The target was a MarR-family DNA-binding transcriptional regulator from Kosakonia.

Target sequence: MDNPGLLSSVHLLYLASHNLRLLIDEKVKEYELGFNSWMVLVFIRNEPALLTQREIAARLGLKEPSVGELIKQLMKRKYLARAVDVHDRRKYAIKITAPGMATYDAVQQALMPVLGDVFNALDLSHLQKALTTILLTTKEYIAEGE

Starting minibinder: GIRADMRALLDKYSNLSYFSRIPVIEAQFDIFRKNAKLAGVSKEDRKRGLRLILKAKNEVIDAKSSAERRQIAKDLAAELIAIVES

Computed backbone of the complex, before any changes:
């Protein structure tokens, strides 16, 4: 079957993702955050369970050493702290602090109107279905090649 | 095995946020892929598992309550366990 939009779609997906990253990176910079550290903060703020560095890395699609550096930076700013899992003392979880929550709230207040404008005309349910289909399908091919 | 891994996953995320819903399905896929490989599940049965995961992803996106999403994840876990343990 001829699919004339396939290569164009691959290119546009890359460009949209790249530009969105640059936009977010610029908007969070005044809070001493970058795109990846902001995403770490978002995941931890919005998850009910304590997260380890490995769990954060899996969620972001990053390698553990990269996440380790992001966590270290956020801890220096006192936005994150380590907590020992009371049910397993050999595990360390990462939690957001009160200063981290305040920074998260300020960033979200500044960022969400901009993202709202960017996504305003889109059907988010359709977008999520398309993106997660691509994600899961590519992940399966990657796993088969290993 | 897959049964214990699925129980641990679902227990951890029993009160899912919006951000956690698709990641739970993705984590279920990772558990399935690992266990299917170890168990020597056929290519056809691995494809059947992928179709179940994609269906569940769409159902989670369309679901209107946390209880519904939680049930979709529980049903998916049972189906994937059945493939691996068959």
């Amino acid at each position: 079957m001829d699919n004339p939009g396939l290569l164009s779609s691959v290119h546009l997906l890359y460009l949209a993702s790249h530009n969105l990253r640059l936009l977010i990176d610029e908007k969070v910079k005044e809070y001493e955050l970058g795109f990846n550290s902001w995403m770490v903060l978002v995941f931890i703020r919005n998850e009910p369970a304590l997260l380890t560095q490995r769990e954060i890395a899996a969620r972001l699609g990053l390698k553990e050493p990269s996440v380790g550096e992001l966590i270290k930076q956020l801890m220096k700013r006192k936005y994150l702290a380590r907590a020992v899992d009371v049910h397993d003392r050999r595990k360390y979880a990462i939690k957001i602090t009160a200063p981290g929550m305040a920074t998260y709230d300020a960033v979200q207040q500044a960022l969400m109107p901009v993202l709202g404008d960017v996504f305003n005309a889109l059907d988010l349910s359709h977008l999520q279905k398309a993106l997660t289909t691509i994600l899961l399908t590519t992940k399966e091919y990657i796993a088969e090649g290993e | 095995g897959i049964r214990a891994d699925m129980r641990a996953l679902l227990d951890k995320y029993s009160n899912l946020s919006y951000f956690s819903r698709i990641p739970v399905i993705e984590a279920q896929f990772d558990i399935f892929r690992k266990n299917a490989k170890l168990a020597g599940v056929s290519k056809e049965d691995r494809k059947r598992g992928l179709r179940l995961i994609l269906k569940a992803k769409n159902e989670v996106i369309d679901a209107k309550s946390s209880a519904e999403r939680r049930q979709i994840a529980k049903d998916l876990a049972a189906e994937l366990i059945a493939i691996v343990e068959s």

All structures and effects on binding were computed by a predictive model, not measured.

## Round 1

D62E lengthened binder Asp62, which formed a helix 3 salt bridge with target Lys129. The predicted call was worse. The variant could not be placed reliably, suggesting that reach matters here as well as charge.

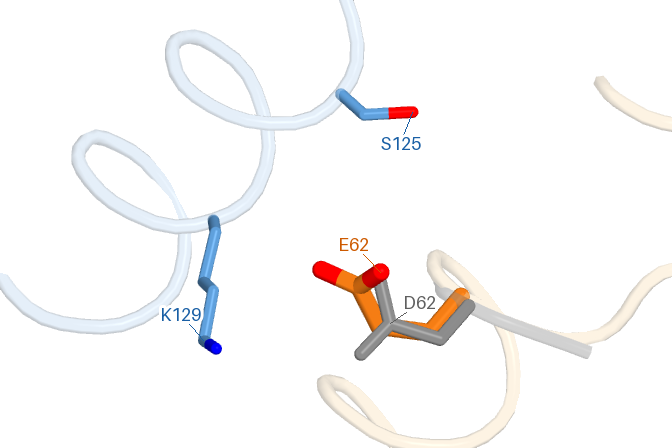
D62E near target Ser125 and Lys129, with the old side chain gray, the new one orange and target residues blue. Throughout, dashed lines are the polar contacts of just the one model drawn; the text goes by what most predictions agree on, which may be fewer bonds.

## Round 2

Y13I replaced a loop tyrosine that hydrogen-bonded to and lay against target Arg59, and N58S shortened a helix 3 residue touching target Lys129. Predicted affinity declined from the current lead. No dependable pose emerged, and neither mutation could be singled out.

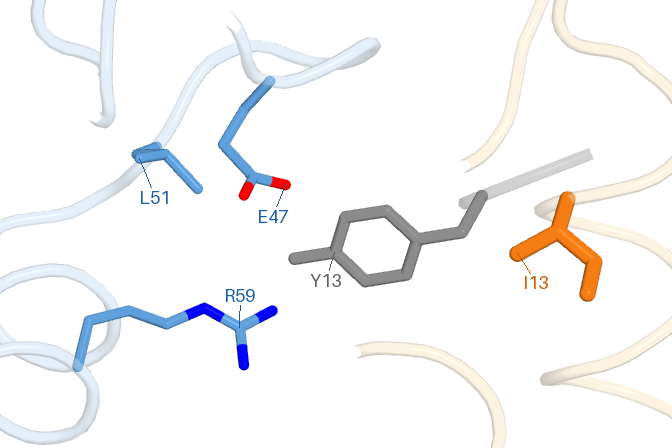
Y13I with target Glu47, Leu51 and Arg59.

## Round 3

L54E altered a helix 3 leucine resting on target Thr133 and Leu136, while D62N neutralized the partner of target Lys129. By the model's reckoning, the variant was a weaker binder than the current lead. Its placement was uncertain; burying a charge and losing a salt bridge were both plausible costs.

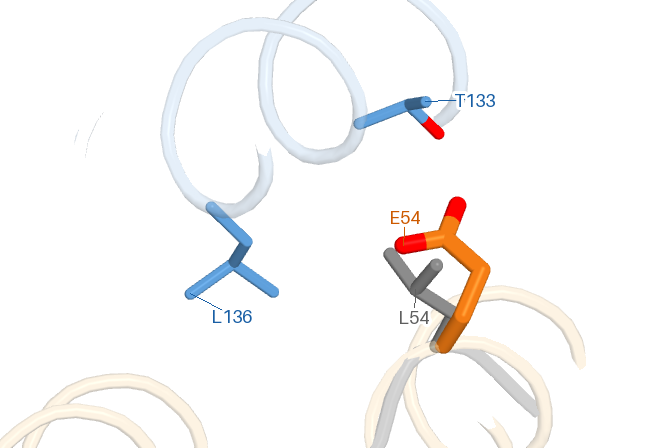
L54E overlaid on the earlier pose, with target Thr133 and Leu136.

## Round 4

Y13R removed the ring beside target Arg59, and I61N replaced a helix 3 isoleucine nestled against target Ser125, Gln128 and Lys129. The pair was expected to weaken binding. The model gave no trustworthy arrangement, possibly reflecting repulsion between arginines or lost nonpolar packing.

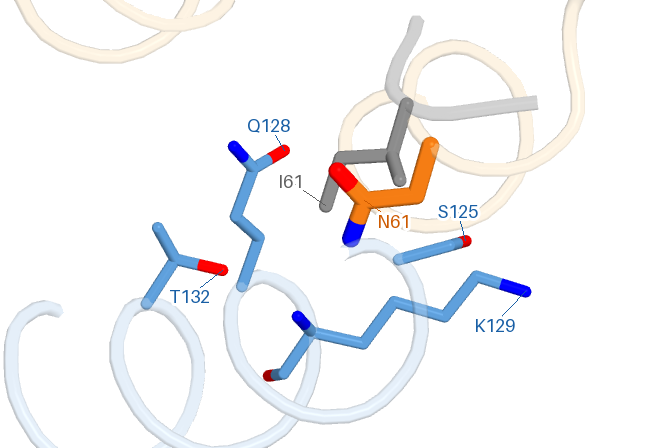
I61N overlaid on the earlier pose, with target Ser125, Gln128, Lys129 and Thr132.

## Round 5

I61W enlarged the same isoleucine, again at target Ser125, Gln128 and Lys129. The variant appeared in prediction to bind less strongly than the current lead. Its pose was unresolved, perhaps because an indole is too bulky for this site.

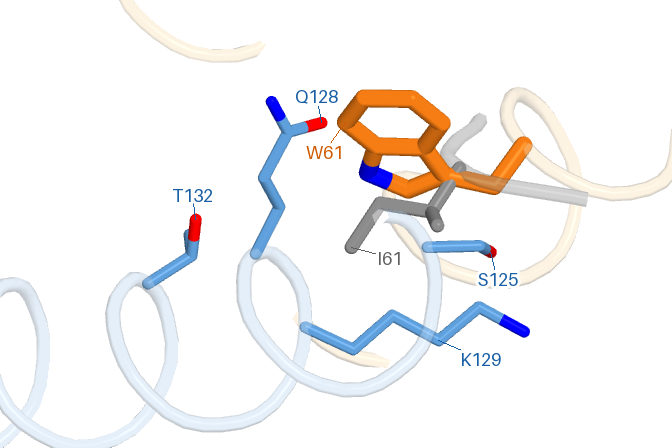
I61W with target Ser125, Gln128, Lys129 and Thr132.

## Round 6

Y13F removed the hydroxyl from the tyrosine bonded to target Arg59, and I53F enlarged a helix 3 residue grazing target Leu136. The computed verdict was worse. Without a reliable pose, a lost hydrogen bond could not be distinguished from crowding at position 53.

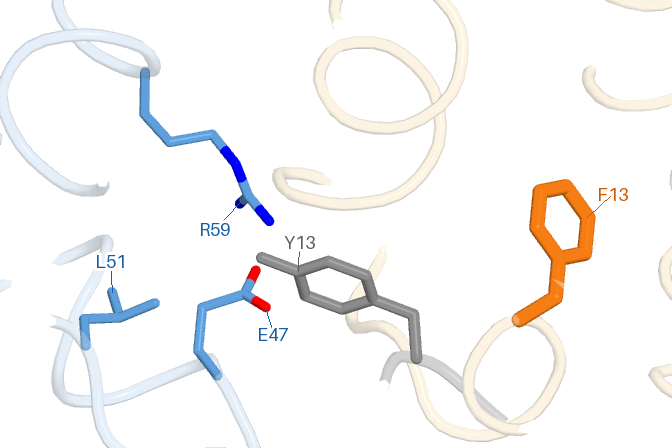
Y13F overlaid on the earlier pose, with target Glu47, Leu51 and Arg59.

## Round 7

L50I changed the branching of a helix 3 leucine lying against target Glu140. Predicted affinity improved, and the variant became the current lead. Ile50 only brushed Glu140, but binder Arg46 gained salt bridges with target Glu140 and Glu144, and binder Leu54 reached target Thr137. The benefit was probably indirect, through a small shift in how the helix sat.

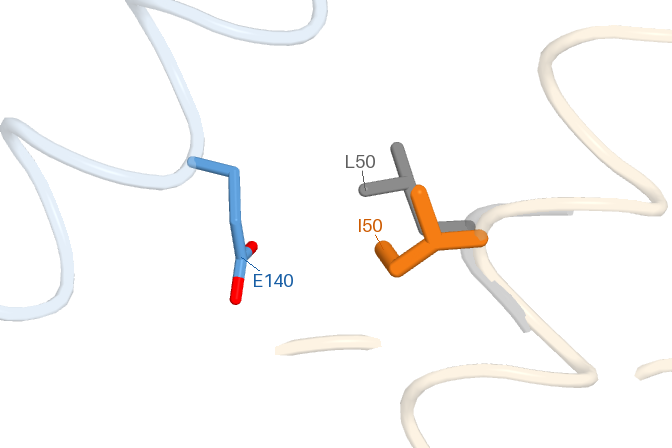
L50I with target Glu140.

## Round 8

Y13Q replaced the loop tyrosine, which now only skimmed target Glu47, and N58D added a negative charge against target Lys129. The model rated the variant a far stronger binder, and both mutations were carried forward.

Gln13 and Asp58 kept their predecessors' contacts. Elsewhere, binder Ser17 met target Pro48, binder Glu26 met target Leu135, and binder Arg33 hydrogen-bonded to the backbone of target Lys139, while binder Arg46 lost target Glu144. Attraction between Asp58 and Lys129 may have helped, although no salt bridge appeared and neither mutation was tested alone.

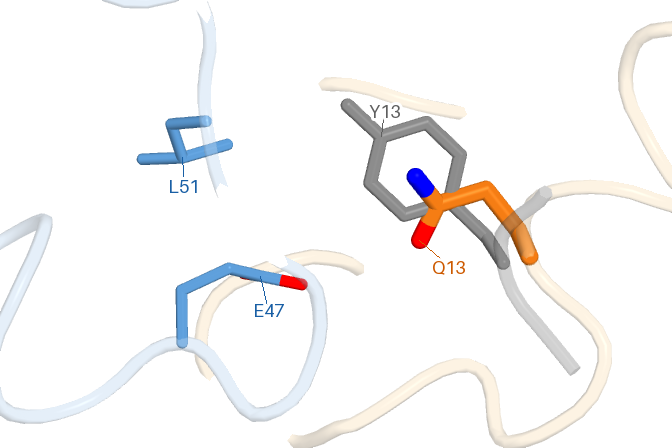
Y13Q with target Glu47 and Leu51.

## Round 9

Y18T shrank a helix 2 tyrosine in marginal contact with target Gln128. D62Y replaced the aspartate that now hydrogen-bonded to target Ser125 besides pairing with Lys129. Binding was expected to weaken greatly. No credible pose was found, consistent with a need for a short acid at position 62, though Y18T may have contributed.

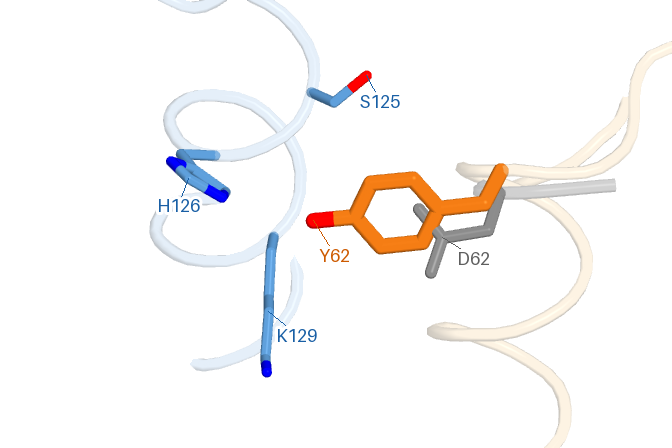
D62Y with target Ser125, His126 and Lys129.

## Round 10

R21E reversed the charge of a helix 2 arginine hydrogen-bonded to target Gln128. K57H replaced a helix 3 lysine that hydrogen-bonded to target Thr132, Thr133 and the Lys129 backbone while lying against both threonines and Leu136. The modelled variant bound far less strongly than the current lead. It could not be positioned with confidence; both substitutes probably lacked the reach to preserve those bonds.

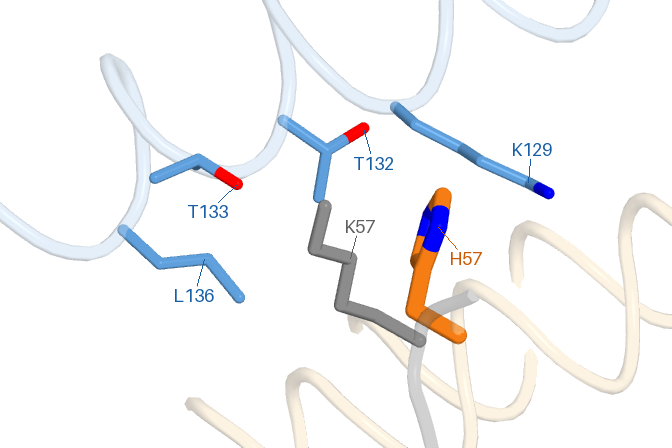
K57H with target Lys129, Thr132, Thr133 and Leu136.

## Round 11

I50N made the residue against target Glu140 polar, and I61W added bulk at target Ser125, Gln128 and Lys129. The predicted call was far worse. The pose was again uncertain. I61W had already fared poorly alone, so the cost of Asn50 remained unknown.

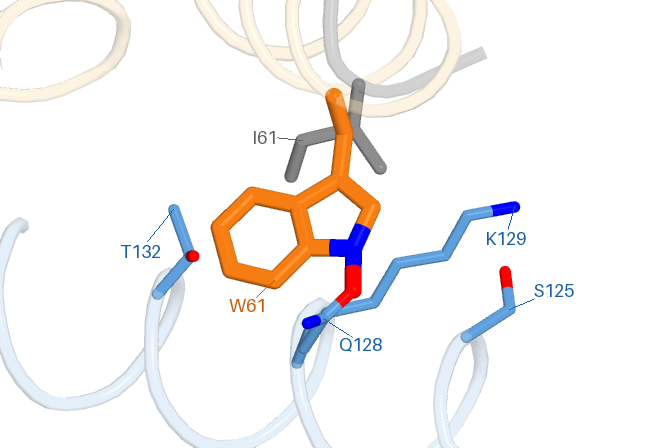
I61W with target Ser125, Gln128, Lys129 and Thr132.

## Round 12

K57E reversed the lysine bonded to target Lys129, Thr132 and Thr133, and D62A truncated the partner of target Ser125 and Lys129. Computed affinity fell sharply from the current lead. No reliable complex resulted, plausibly because neither new side chain could donate or accept as its predecessor had.

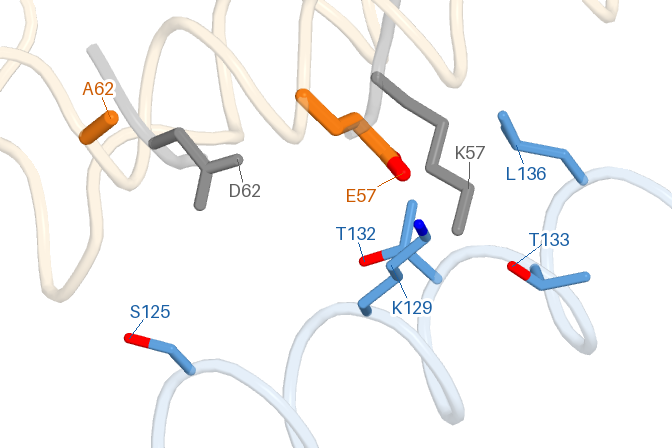
K57E and D62A with target Ser125, Lys129, Thr132, Thr133 and Leu136.

## Round 13

R33H replaced the helix 2 arginine touching target Ala143 and the Lys139 backbone, and I50F enlarged the residue against target Glu140. By the model's estimate, the variant was a stronger binder, and it became the current lead.

His33 hydrogen-bonded to the backbone of target Ala143 and rested on Ala143 and Glu144, while Phe50 spanned target Leu136, Thr137 and Glu140. Binder Phe29 traded target Leu136 for Ala143, binder Arg46 regained target Glu144, and binder Ile61 reached target Thr132. Broader aromatic packing and less positive charge near target Lys139 could each have helped.

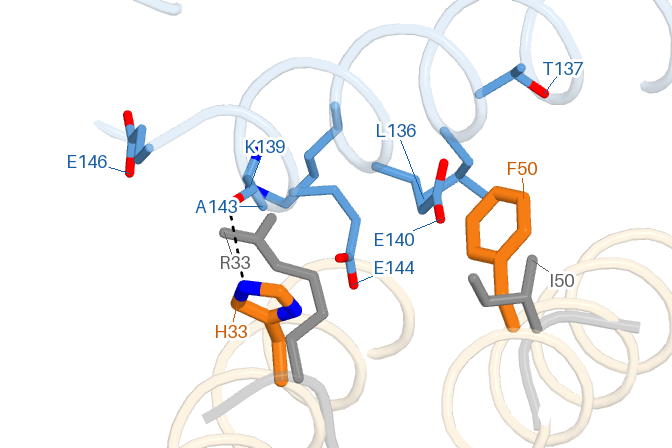
R33H and I50F with target Leu136, Thr137, Lys139, Glu140, Ala143 and Glu144.

## Round 14

R46N removed the helix 3 arginine paired with target Glu144, and F50Q replaced the ring covering target Leu136, Thr137 and Glu140. The mutations were expected to weaken binding severely. The binder had no well-defined placement, presumably from losing the charge pair, the hydrophobic cover or both.

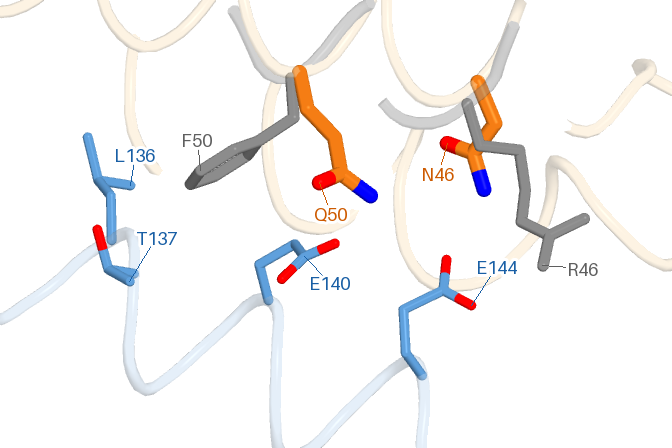
R46N and F50Q overlaid on the earlier pose, with target Leu136, Thr137, Glu140 and Glu144.

## Round 15

Q13Y restored tyrosine where glutamine grazed target Glu47 and Arg59, and D58Y replaced the acid against target Lys129. Predicted binding was much weaker than for the current lead.

Tyr13 hydrogen-bonded to target Arg59, and Tyr58 to target Thr133 while still touching Lys129. However, binder Ser17, Arg21 and Ile22 lost target Pro48, Gln128 and Thr132, respectively. The new bonds apparently came at the expense of the fit along helix 2 and its preceding loop.

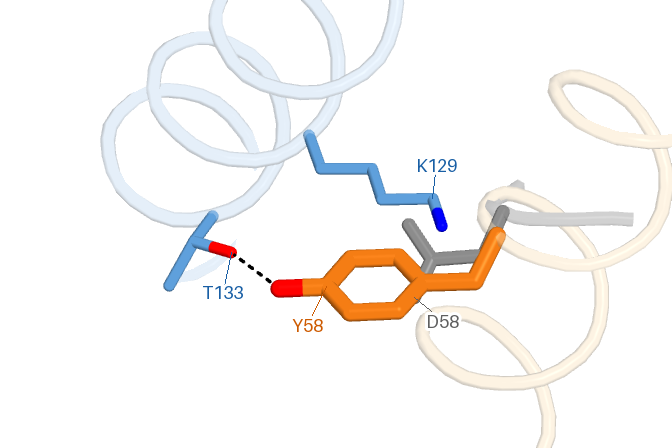
D58Y with target Lys129 and Thr133.

## Round 16

F29I removed a helix 2 ring lying across target Lys139, Glu140 and Ala143, and D58S removed the charge beside target Lys129. The computed verdict was far worse. No convincing pose remained; reduced packing and lost attraction were both possible causes.

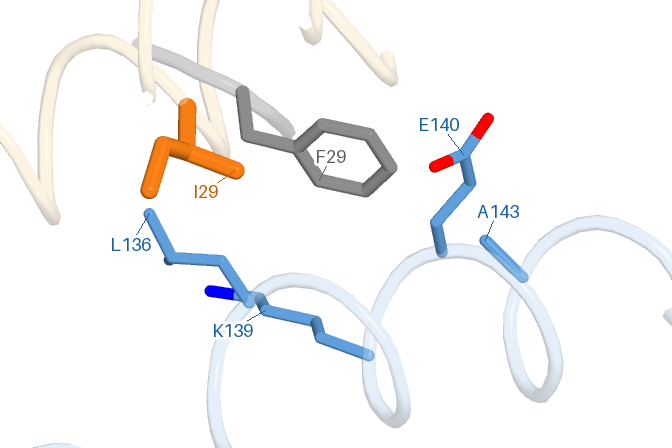
F29I with target Leu136, Lys139, Glu140 and Ala143.

## Round 17

K57Q neutralized the lysine that bonded to target Lys129, Thr132 and Thr133 and lay along Leu136. Predicted affinity declined from the current lead. Gln57 still rested on target Thr132 and Leu136 but made none of the hydrogen bonds, and a new bond from binder His33 to target Glu144 did not compensate. Together with the histidine and glutamate variants, this suggested a need for lysine's long, amine-tipped chain.

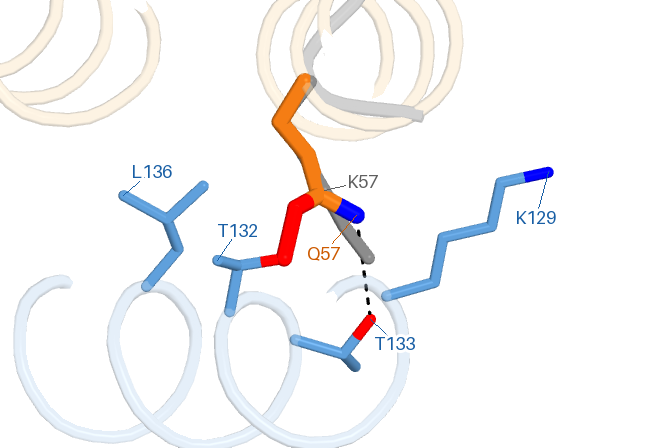
K57Q with target Lys129, Thr132, Thr133 and Leu136.

## Final design and target preferences

The best design came from round 13 and differed from the start by Y13Q, R33H, L50F and N58D. It was predicted to bind far more strongly than the starting minibinder, with a confidently modelled interface.

Final sequence: GIRADMRALLDKQSNLSYFSRIPVIEAQFDIFHKNAKLAGVSKEDRKRGFRLILKAKDEVIDAKSSAERRQIAKDLAAELIAIVES

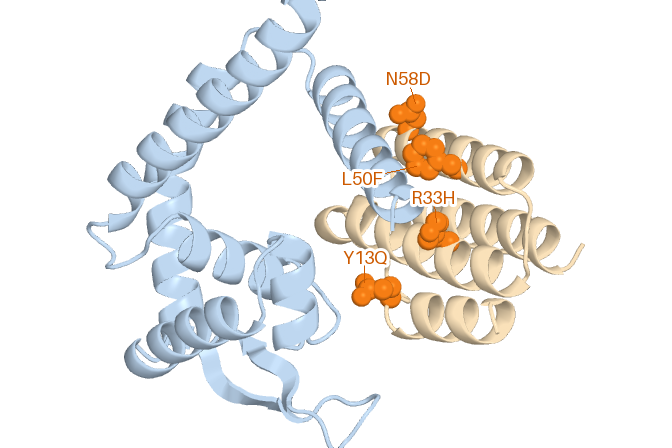
The final complex, with the target pale blue, the binder pale orange and side chains differing from the start as orange spheres.

The predictions favored binder helices 2 and 3 lying along the target helix from Ser125 to Glu144. Single mutations supported lysine at binder position 57 for hydrogen bonding around target Thr132 and Thr133, a compact hydrophobe at 61 against target Ser125, Gln128 and Lys129, and aspartate at 62 for target Ser125 and Lys129.

Evidence from paired mutations was less direct. It favored hydrophobic Phe29, Phe50 and Leu54 on the binder over the target stretch from Leu136 to Ala143, with binder His33 at its end. It also favored binder Arg21 at target Gln128, binder Arg46 at target Glu144, binder Asp58 beside target Lys129, and glutamine at binder position 13.

The predictions argued against polar residues at binder positions 50, 54 and 61, bulky rings at 58, 61 and 62, and even conservative replacement of Lys57 or Asp62. New hydrogen bonds were not enough when existing contacts were lost.